# Varying an antibody Fv against a FeoA-like protein

The target was a bacterial ferrous iron transporter FeoA-like domain-containing protein.

Target sequence: MADAVPGKKYRIIKIDSGCRLNSRLCAMGFIPGEIFYVSGASRGGPLCVFIKGTKFAIGKGMAEKIQIREI

Starting Fv, numbered sequentially along each chain: VH: QVQLQQSGAEVMKPGASVKISCKGTGYTFTFFSMEWVKQRPGHGLERIGEIPPELDQVNYNEKFRGKATFTADKSSKTAYMQLSSLTSEDSAVYYCARFVGGYGTDGYWGQGTSVTVSS VL: DVLMTQTPLSLPVSLGDQASISCRSSQSLFRINGYNDLEWYLQKPGQSPKLLIYKASNRASGVPDRFSGSGSGTDFTLKISRVEAEDLGVYYCFQTSHSPYTFGGGTKLEIK

Co-folded model of the target and the binder:
Amino acid sequence: MADAVPGKKYRIIKIDSGCRLNSRLCAMGFIPGEIFYVSGASRGGPLCVFIKGTKFAIGKGMAEKIQIREI
Amino acid sequence: QVQLQQSGAEVMKPGASVKISCKGTGYTFTFFSMEWVKQRPGHGLERIGEIPPELDQVNYNEKFRGKATFTADKSSKTAYMQLSSLTSEDSAVYYCARFVGGYGTDGYWGQGTSVTVSS
Amino acid sequence: DVLMTQTPLSLPVSLGDQASISCRSSQSLFRINGYNDLEWYLQKPGQSPKLLIYKASNRASGVPDRFSGSGSGTDFTLKISRVEAEDLGVYYCFQTSHSPYTFGGGTKLEIK
Repeated sequence: MADAVPGKKYRIIKIDSGCRLNSRLCAMGFIPGEIFYVSGASRGGPLCVFIKGTKFAIGKGMAEKIQIREI
Repeated sequence: QVQLQQSGAEVMKPGASVKISCKGTGYTFTFFSMEWVKQRPGHGLERIGEIPPELDQVNYNEKFRGKATFTADKSSKTAYMQLSSLTSEDSAVYYCARFVGGYGTDGYWGQGTSVTVSS
Repeated sequence: DVLMTQTPLSLPVSLGDQASISCRSSQSLFRINGYNDLEWYLQKPGQSPKLLIYKASNRASGVPDRFSGSGSGTDFTLKISRVEAEDLGVYYCFQTSHSPYTFGGGTKLEIK
């Protein structure tokens, strides 16, 4: 997820630590199979994403744990 | 075409402030943070920091905190850097830069803005 | 701050030569995800810097394949297999693993 491109859509493939350790993130819709849209990026700061119509800021450390595929 | 157009050269007196602009065209301005880089002869390149327009969260290299202030105007697609309390050490060429996802596959830089601080 | 040390400071070459530029970091740039956060830039006289290599070894869009990057951890190398006149200028390495992100001091590639 850390290399995701603004203006593109992606599908979440898996979360390396799983939903047990990231239960709040998964409850917000960051789960395998969900589609998200990248609306903002910074080099050292967070990504801004939309998932299920809600905007989130995802730090680069957390984004590195999320495997994705462009759709 | 992505273009970053910077404001023109500035000649300033010590103690003054200057505001440099960088207008981004050919892309969705809010998708990418704007980075600022200083190039002083004999000192190479120094990254000052970045402003992500989407997040209202400015990141400075601590060396430049209090010296540089970043702002952005989404409606005019323009990023700004203000340099305060100018000294001769602030004489440099200043660049804005923007990178696309996959970071670095298509880097874009402004043409540079020369700031000269003379007594 | 991570210190980025480039060698040589100046590299005189003849056109068609192979050139090799070294960059050493004071801390490892290797990420757990398997990448090194190291970029190479070329600044030609009177121009803005231009990205050549990202993540230590990937060529940026439009960069000729005579440019190659290698290395991991703290030691990185940029190689130019056959130097052309358009390759002349100052080369900078740049790390984005540790805030603040820092440039190397530069290596000037010039004609003998």

All structures and binding effects described here were predicted by computation, and none is an experimental finding.

## 1. VH Phe31→Arg + VH Glu54→Leu

This variant was predicted to bind far worse than the starting design, which remained the baseline. VH Phe31 had rested against target Pro6, Gly7 and Ser39, with a backbone hydrogen bond to Ala41. VH Glu54 had touched target Gly40 and Cys48 and formed a salt bridge with Lys55. The variant could not be placed reliably on the target, so its new contacts were unknown and neither change could be singled out.

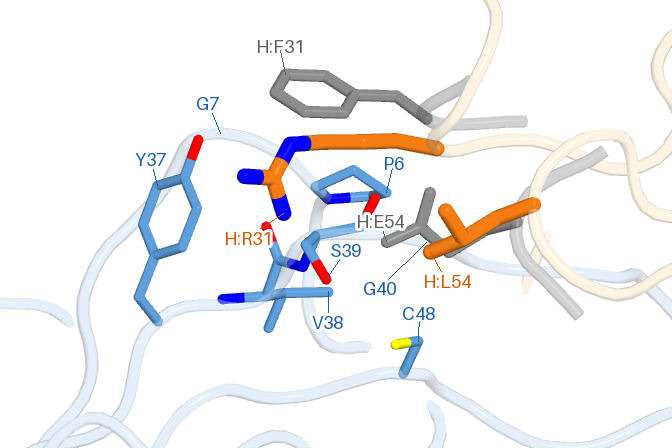
VH Phe31→Arg + VH Glu54→Leu overlaid on the baseline pose, with old side chains gray, new ones orange, and target residues, including Pro6, Ser39 and Cys48, blue. These views use one predicted model apiece and draw its polar contacts as dashes; some don't hold up in repeat predictions, and the text doesn't count them.

## 2. VH Glu50→Tyr + VH Leu55→Pro

Of the baseline and this variant, the better predicted binder was the baseline, by far. VH Glu50 had hydrogen-bonded to the backbone of target Arg43 and Gly44, while VH Leu55 lay against target Pro46 and Cys48. No dependable pose emerged. Tyrosine may have fitted poorly where a carboxylate had been, or proline may have distorted CDR-H2.

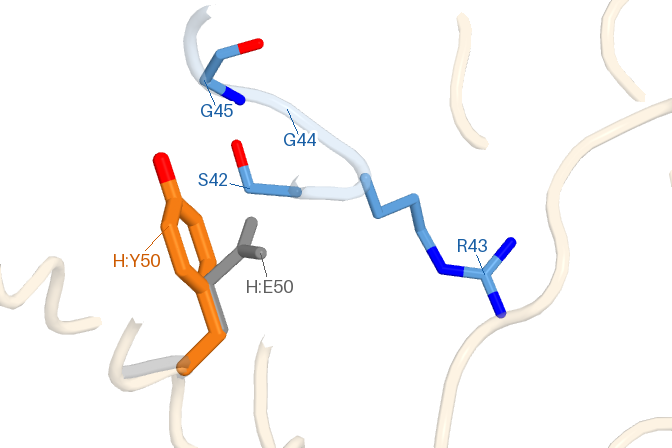
VH Glu50→Tyr overlaid on the baseline pose beside target Ser42 through Gly45.

## 3. VH Phe32→Tyr + VH Phe99→Trp

These changes left predicted binding about the same and were not kept. VH Tyr32 met target Pro6 just as phenylalanine had. VH Trp99 retained the contact with target Arg43 and also reached Ser42. Exchanging aromatic rings apparently preserved the fit without improving it.

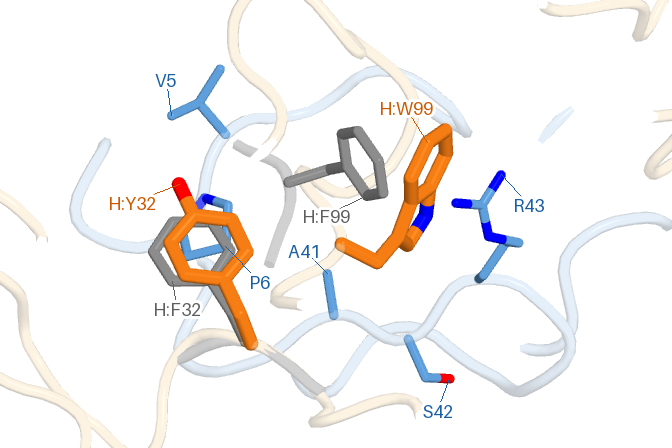
VH Phe32→Tyr + VH Phe99→Trp with target Pro6, Ser42 and Arg43.

## 4. VH Gly102→Glu + VL Arg31→Tyr

The prediction for this variant was weaker binding. VH Gly102 had grazed target Asp3 and Val5, whereas the glutamate found no steady partner. VL Tyr31 touched target Lys60 and Glu64, but offered Glu64 a hydrogen bond in place of arginine's salt bridge. Elsewhere, VH Glu54 gained contact with target Ser39, and VL Lys55 lost its salt bridge to target Asp3. Losing two charge pairs plausibly outweighed the gains.

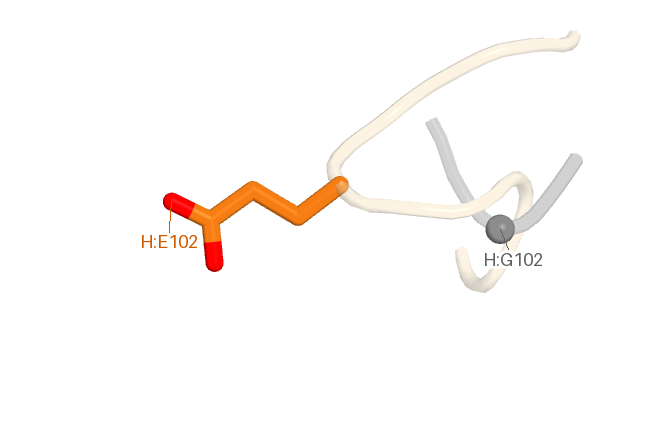
VH Gly102→Glu with the baseline overlaid on the new pose and no target residue near enough to draw.

## 5. VH Tyr103→Leu + VL Lys55→Asn

Between this variant and the baseline, the prediction favored the baseline. VH Tyr103 had only brushed target Asp3, but VL Lys55 had formed a salt bridge with it, which neutral asparagine cannot do. That loss may have mattered, although the variant's pose was too uncertain to tell.

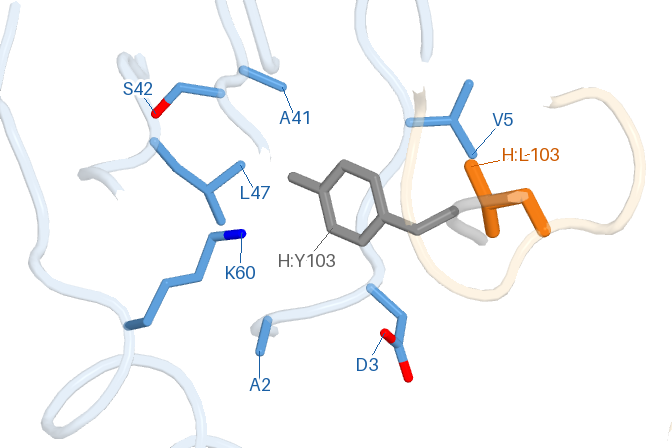
VH Tyr103→Leu overlaid on the baseline pose near target Ala2, Asp3, Val5 and Lys60.

## 6. VL Asp37→Asn

This change improved predicted binding, and the variant became the baseline. VL Asp37, in CDR-L1, had made no steady target contact. The asparagine lightly touched target Lys60, and VL Arg31 now lay against its salt-bridge partner, target Glu64. Removing a negative charge near Glu64 may have eased repulsion, since charges act beyond direct contact.

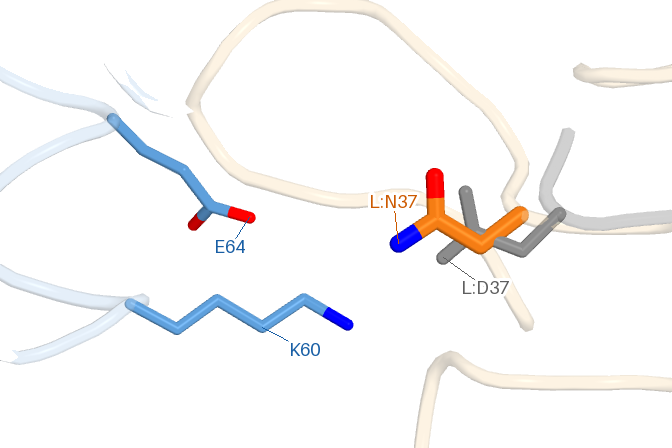
VL Asp37→Asn with target Lys60 and Glu64.

## 7. VH Glu35→Tyr + VH Phe99→Trp

This variant was modelled as binding far worse than the new baseline. Both original residues had pressed against target Arg43, and VH Glu35 had also paired with its charge. No reliable pose was found. Because VH Trp99 had been tolerated in variant 3, losing the glutamate was the likelier cause, though two enlarged side chains might also have crowded each other.

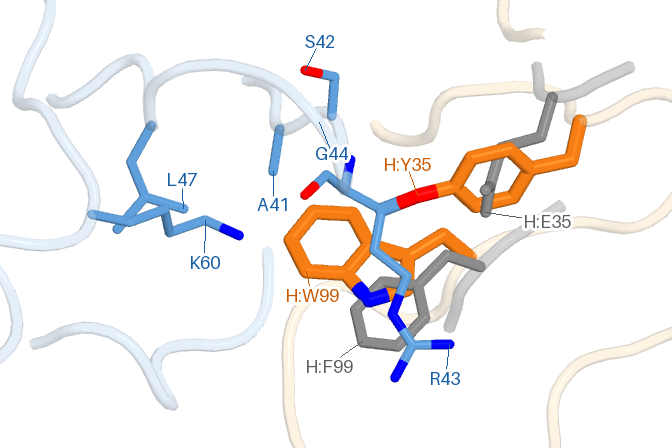
VH Glu35→Tyr + VH Phe99→Trp with target Ala41 through Gly44.

## 8. VH Pro52→Leu + VH Glu54→Leu

Of the two designs, the variant was the better predicted binder, and both changes joined VL Asn37 in the baseline. VH Pro52 had lacked a steady contact, while leucine reached target Ser42. VH Leu54 gave up the salt bridge to target Lys55 and settled against Cys48, and VH Gln57 gained contact with target Pro46.

Broader packing by CDR-H2 seemed to repay the lost charge pair, though neither leucine was tested alone. The result also shifted suspicion in variant 1 toward VH Arg31.

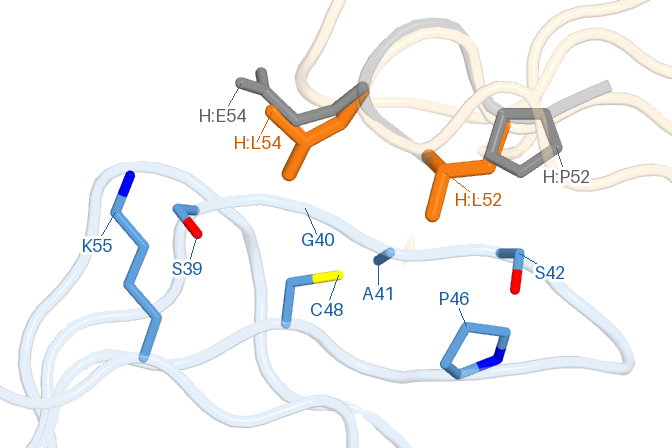
VH Pro52→Leu + VH Glu54→Leu with target Ser42, Pro46, Cys48 and Lys55.

## 9. VH Phe32→Met + VH Leu55→Phe

Together these changes made predicted binding far weaker. VH Phe32 had contacted target Pro6, and VH Leu55 target Cys48. Without a trustworthy pose, the new contacts could not explain the result. Losing a ring against proline and adding too much bulk beside cysteine were both possible causes.

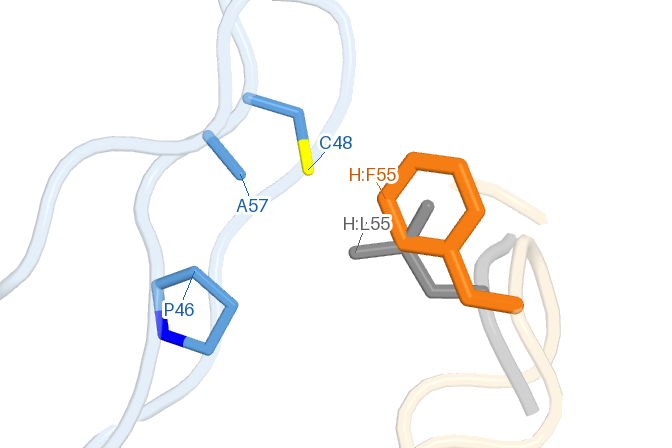
VH Leu55→Phe overlaid on the baseline pose beside target Pro46, Cys48 and Ala57.

## 10. VH Glu35→Asp + VL Phe94→Ala

The computed verdict on this variant was far worse binding. Aspartate kept the charge of VH Glu35 but, being one carbon shorter, only skimmed target Arg43 and made no salt bridge. VL Ala94 lost phenylalanine's faint contact with that arginine, and VL Thr96 lost its packing there too. Other contacts shifted, with VH Tyr103 reaching target Ala2 and Lys60, for example. The likely lesson was that the acid at VH 35 needed length as well as charge.

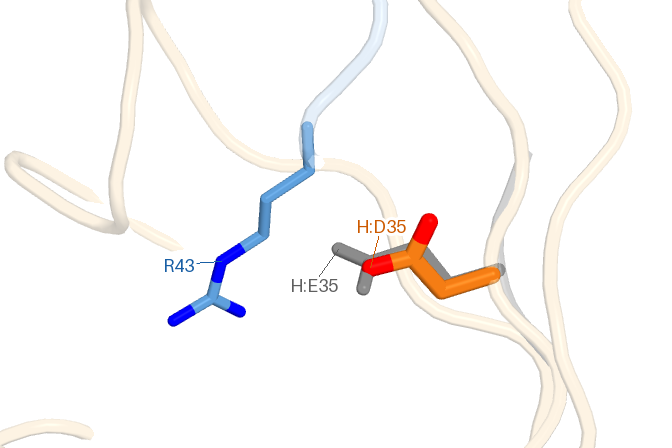
VH Glu35→Asp with target Arg43.

## 11. VH Glu50→Ile

Set against this variant, the baseline was much the better predicted binder. VH Glu50 had touched target Ser42 and Arg43 and hydrogen-bonded to the backbone of Arg43 and Gly44. Isoleucine kept only the packing against Arg43, while VH Glu35 lost its own packing there. This single change isolated the importance of VH Glu50, probably because a carboxylate can accept hydrogen bonds from backbone amides and a hydrocarbon cannot.

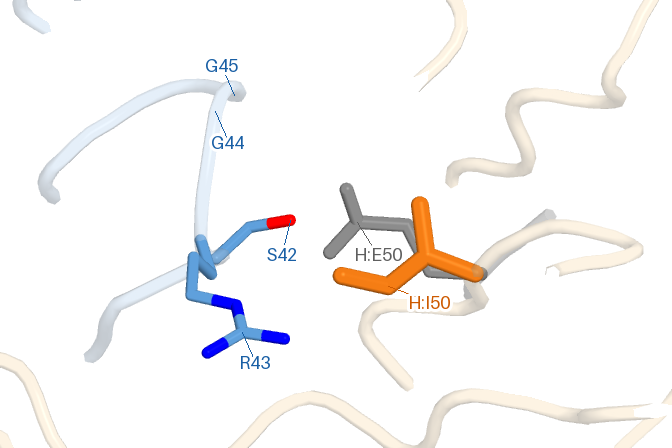
VH Glu50→Ile with target Ser42 through Gly45.

## 12. VH Phe31→Ser + VL Phe94→Ala

These changes left expected binding roughly level, so the baseline stood. VH Ser31 kept the contact with target Pro6 and the backbone bond to Ala41, and traded packing on Gly7 and Ser39 for a hydrogen bond to the Ser39 backbone. VL Ala94 again made no steady contact, and packing elsewhere showed both gains and losses. Tolerance of that alanine here pointed to VH Asp35 as the main problem in variant 10.

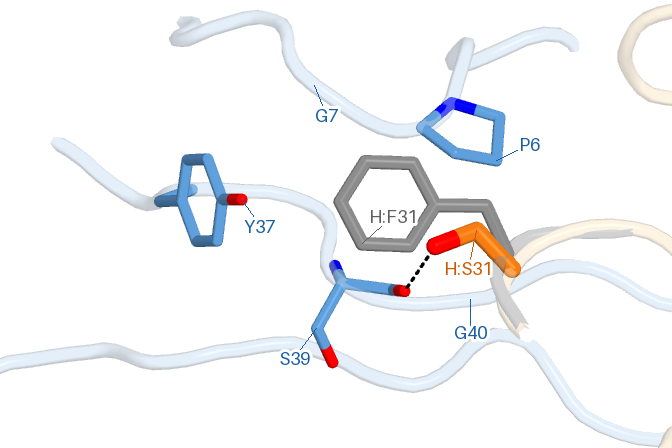
VH Phe31→Ser with target Pro6, Gly7 and Ser39.

## 13. VH Thr30→Ala + VL Tyr101→Leu

This variant was predicted to bind far worse. VH Ala30 lost only a glancing contact with target Ser39. VL Tyr101, in CDR-L3, had lain against target Arg43 and Gly44 and hydrogen-bonded to Lys60, whereas leucine scarcely reached Arg43. VH Glu35 also lost its packing against that arginine. Removing tyrosine's ring and hydroxyl was the more plausible cause, though the changes were not separated.

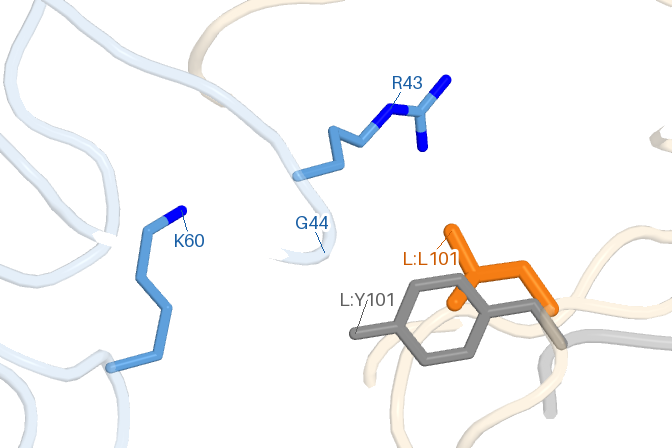
VL Tyr101→Leu with target Arg43, Gly44 and Lys60.

## 14. VH Gly101→Asn

Neither this variant nor the baseline was clearly the better predicted binder, and the change was dropped. Like glycine, the CDR-H3 asparagine only grazed target Asp3 and Val5, adding a light touch on Ala4. VL Ile32 gained contact with target Glu64 while VH Gly102 lost a backbone hydrogen bond to target Asp3, perhaps an even trade.

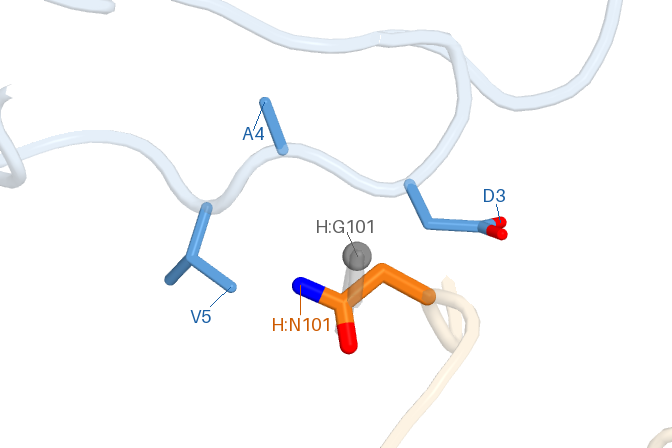
VH Gly101→Asn with target Asp3, Ala4 and Val5.

## 15. VH Val100→Asn + VL Tyr35→Ile

This pair strengthened predicted binding and was carried into the baseline. Before and after, VH 100 made only marginal contact with target Val5, as did VL 35 with target Asp3. Elsewhere, VH Leu52 reached target Pro46, VL Ile32 reached target Glu64, and VH Gly102 lost its backbone bond to target Asp3. The changed residues' own contacts did not explain the gain, which may have come from loops settling differently.

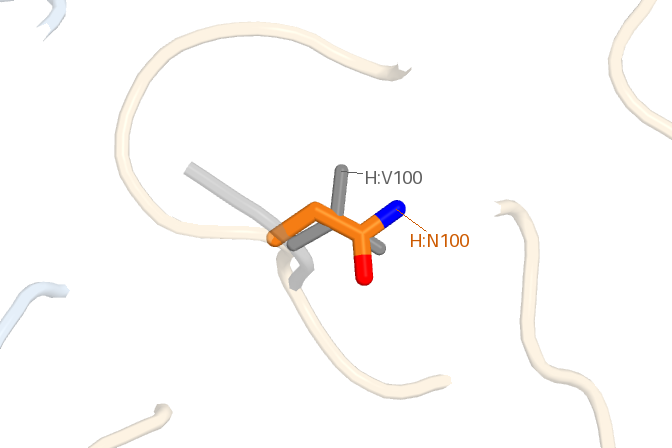
VH Val100→Asn, with no target residue near enough to draw.

## 16. VH Phe32→Tyr + VH Glu50→Leu

The prediction here was far weaker binding than the baseline. VH Tyr32 still met target Pro6, but VH Leu50 merely touched target Gly44, without glutamate's hydrogen bonds to the target backbone. VH Phe99 lost contact with target Ala41 and Ser42, and a new bond from VL Tyr101 to the backbone of target Arg43 evidently did not compensate. Given variants 3 and 11, losing VH Glu50 was the probable cause.

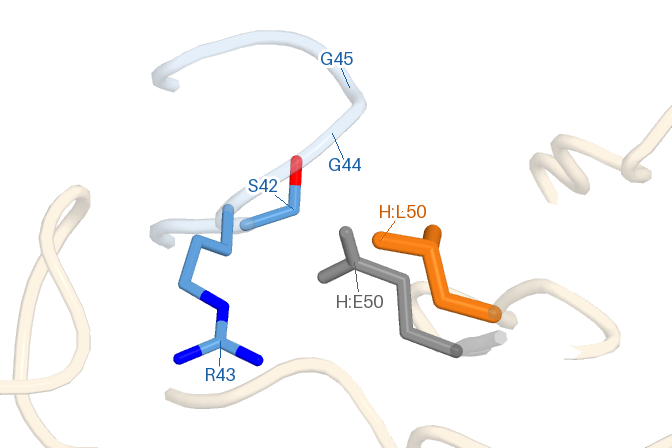
VH Glu50→Leu with target Ser42 through Gly45.

## The final design and what this target favors

Variant 15 was the best design, predicted to bind far better than the start. It carried VH Pro52→Leu + VH Glu54→Leu + VH Val100→Asn + VL Tyr35→Ile + VL Asp37→Asn.

Final sequence: VH: QVQLQQSGAEVMKPGASVKISCKGTGYTFTFFSMEWVKQRPGHGLERIGEILPLLDQVNYNEKFRGKATFTADKSSKTAYMQLSSLTSEDSAVYYCARFNGGYGTDGYWGQGTSVTVSS VL: DVLMTQTPLSLPVSLGDQASISCRSSQSLFRINGINNLEWYLQKPGQSPKLLIYKASNRASGVPDRFSGSGSGTDFTLKISRVEAEDLGVYYCFQTSHSPYTFGGGTKLEIK

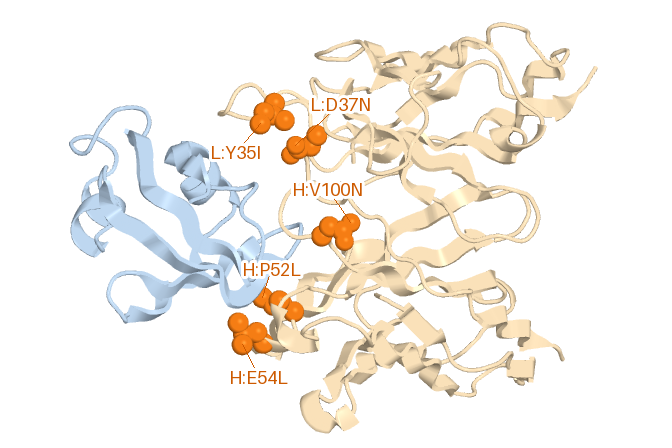
The final complex, with the target pale blue, the binder pale orange, and side chains that differ from the start as orange spheres.

Above all, the predictions favored an acidic, aromatic pocket around target Arg43 and Gly44. VH Glu35 and VL Glu39 paired with the arginine's charge, although the latter was never varied, and VH Glu50 held the target backbone. VL Tyr101 and an aromatic residue at VH 99 formed the walls.

Around that pocket, the favored designs had leucines at VH 52, 54 and 55 against target Ser42, Pro46 and Cys48, and an aromatic ring at VH 32 against target Pro6. They kept positive side chains at VL 31 and VL 55 for target Glu64 and Asp3, with neutral asparagine at VL 37. VH Asn100 and VL Ile35 helped as a pair, for unclear reasons.

The predictions argued most strongly against replacing VH Glu50 with a hydrophobic residue. With less certainty, because the changes came in pairs, they also disfavored shortening or replacing VH Glu35, removing the ring of VL Tyr101, placing arginine at VH 31, and placing proline or phenylalanine at VH 55.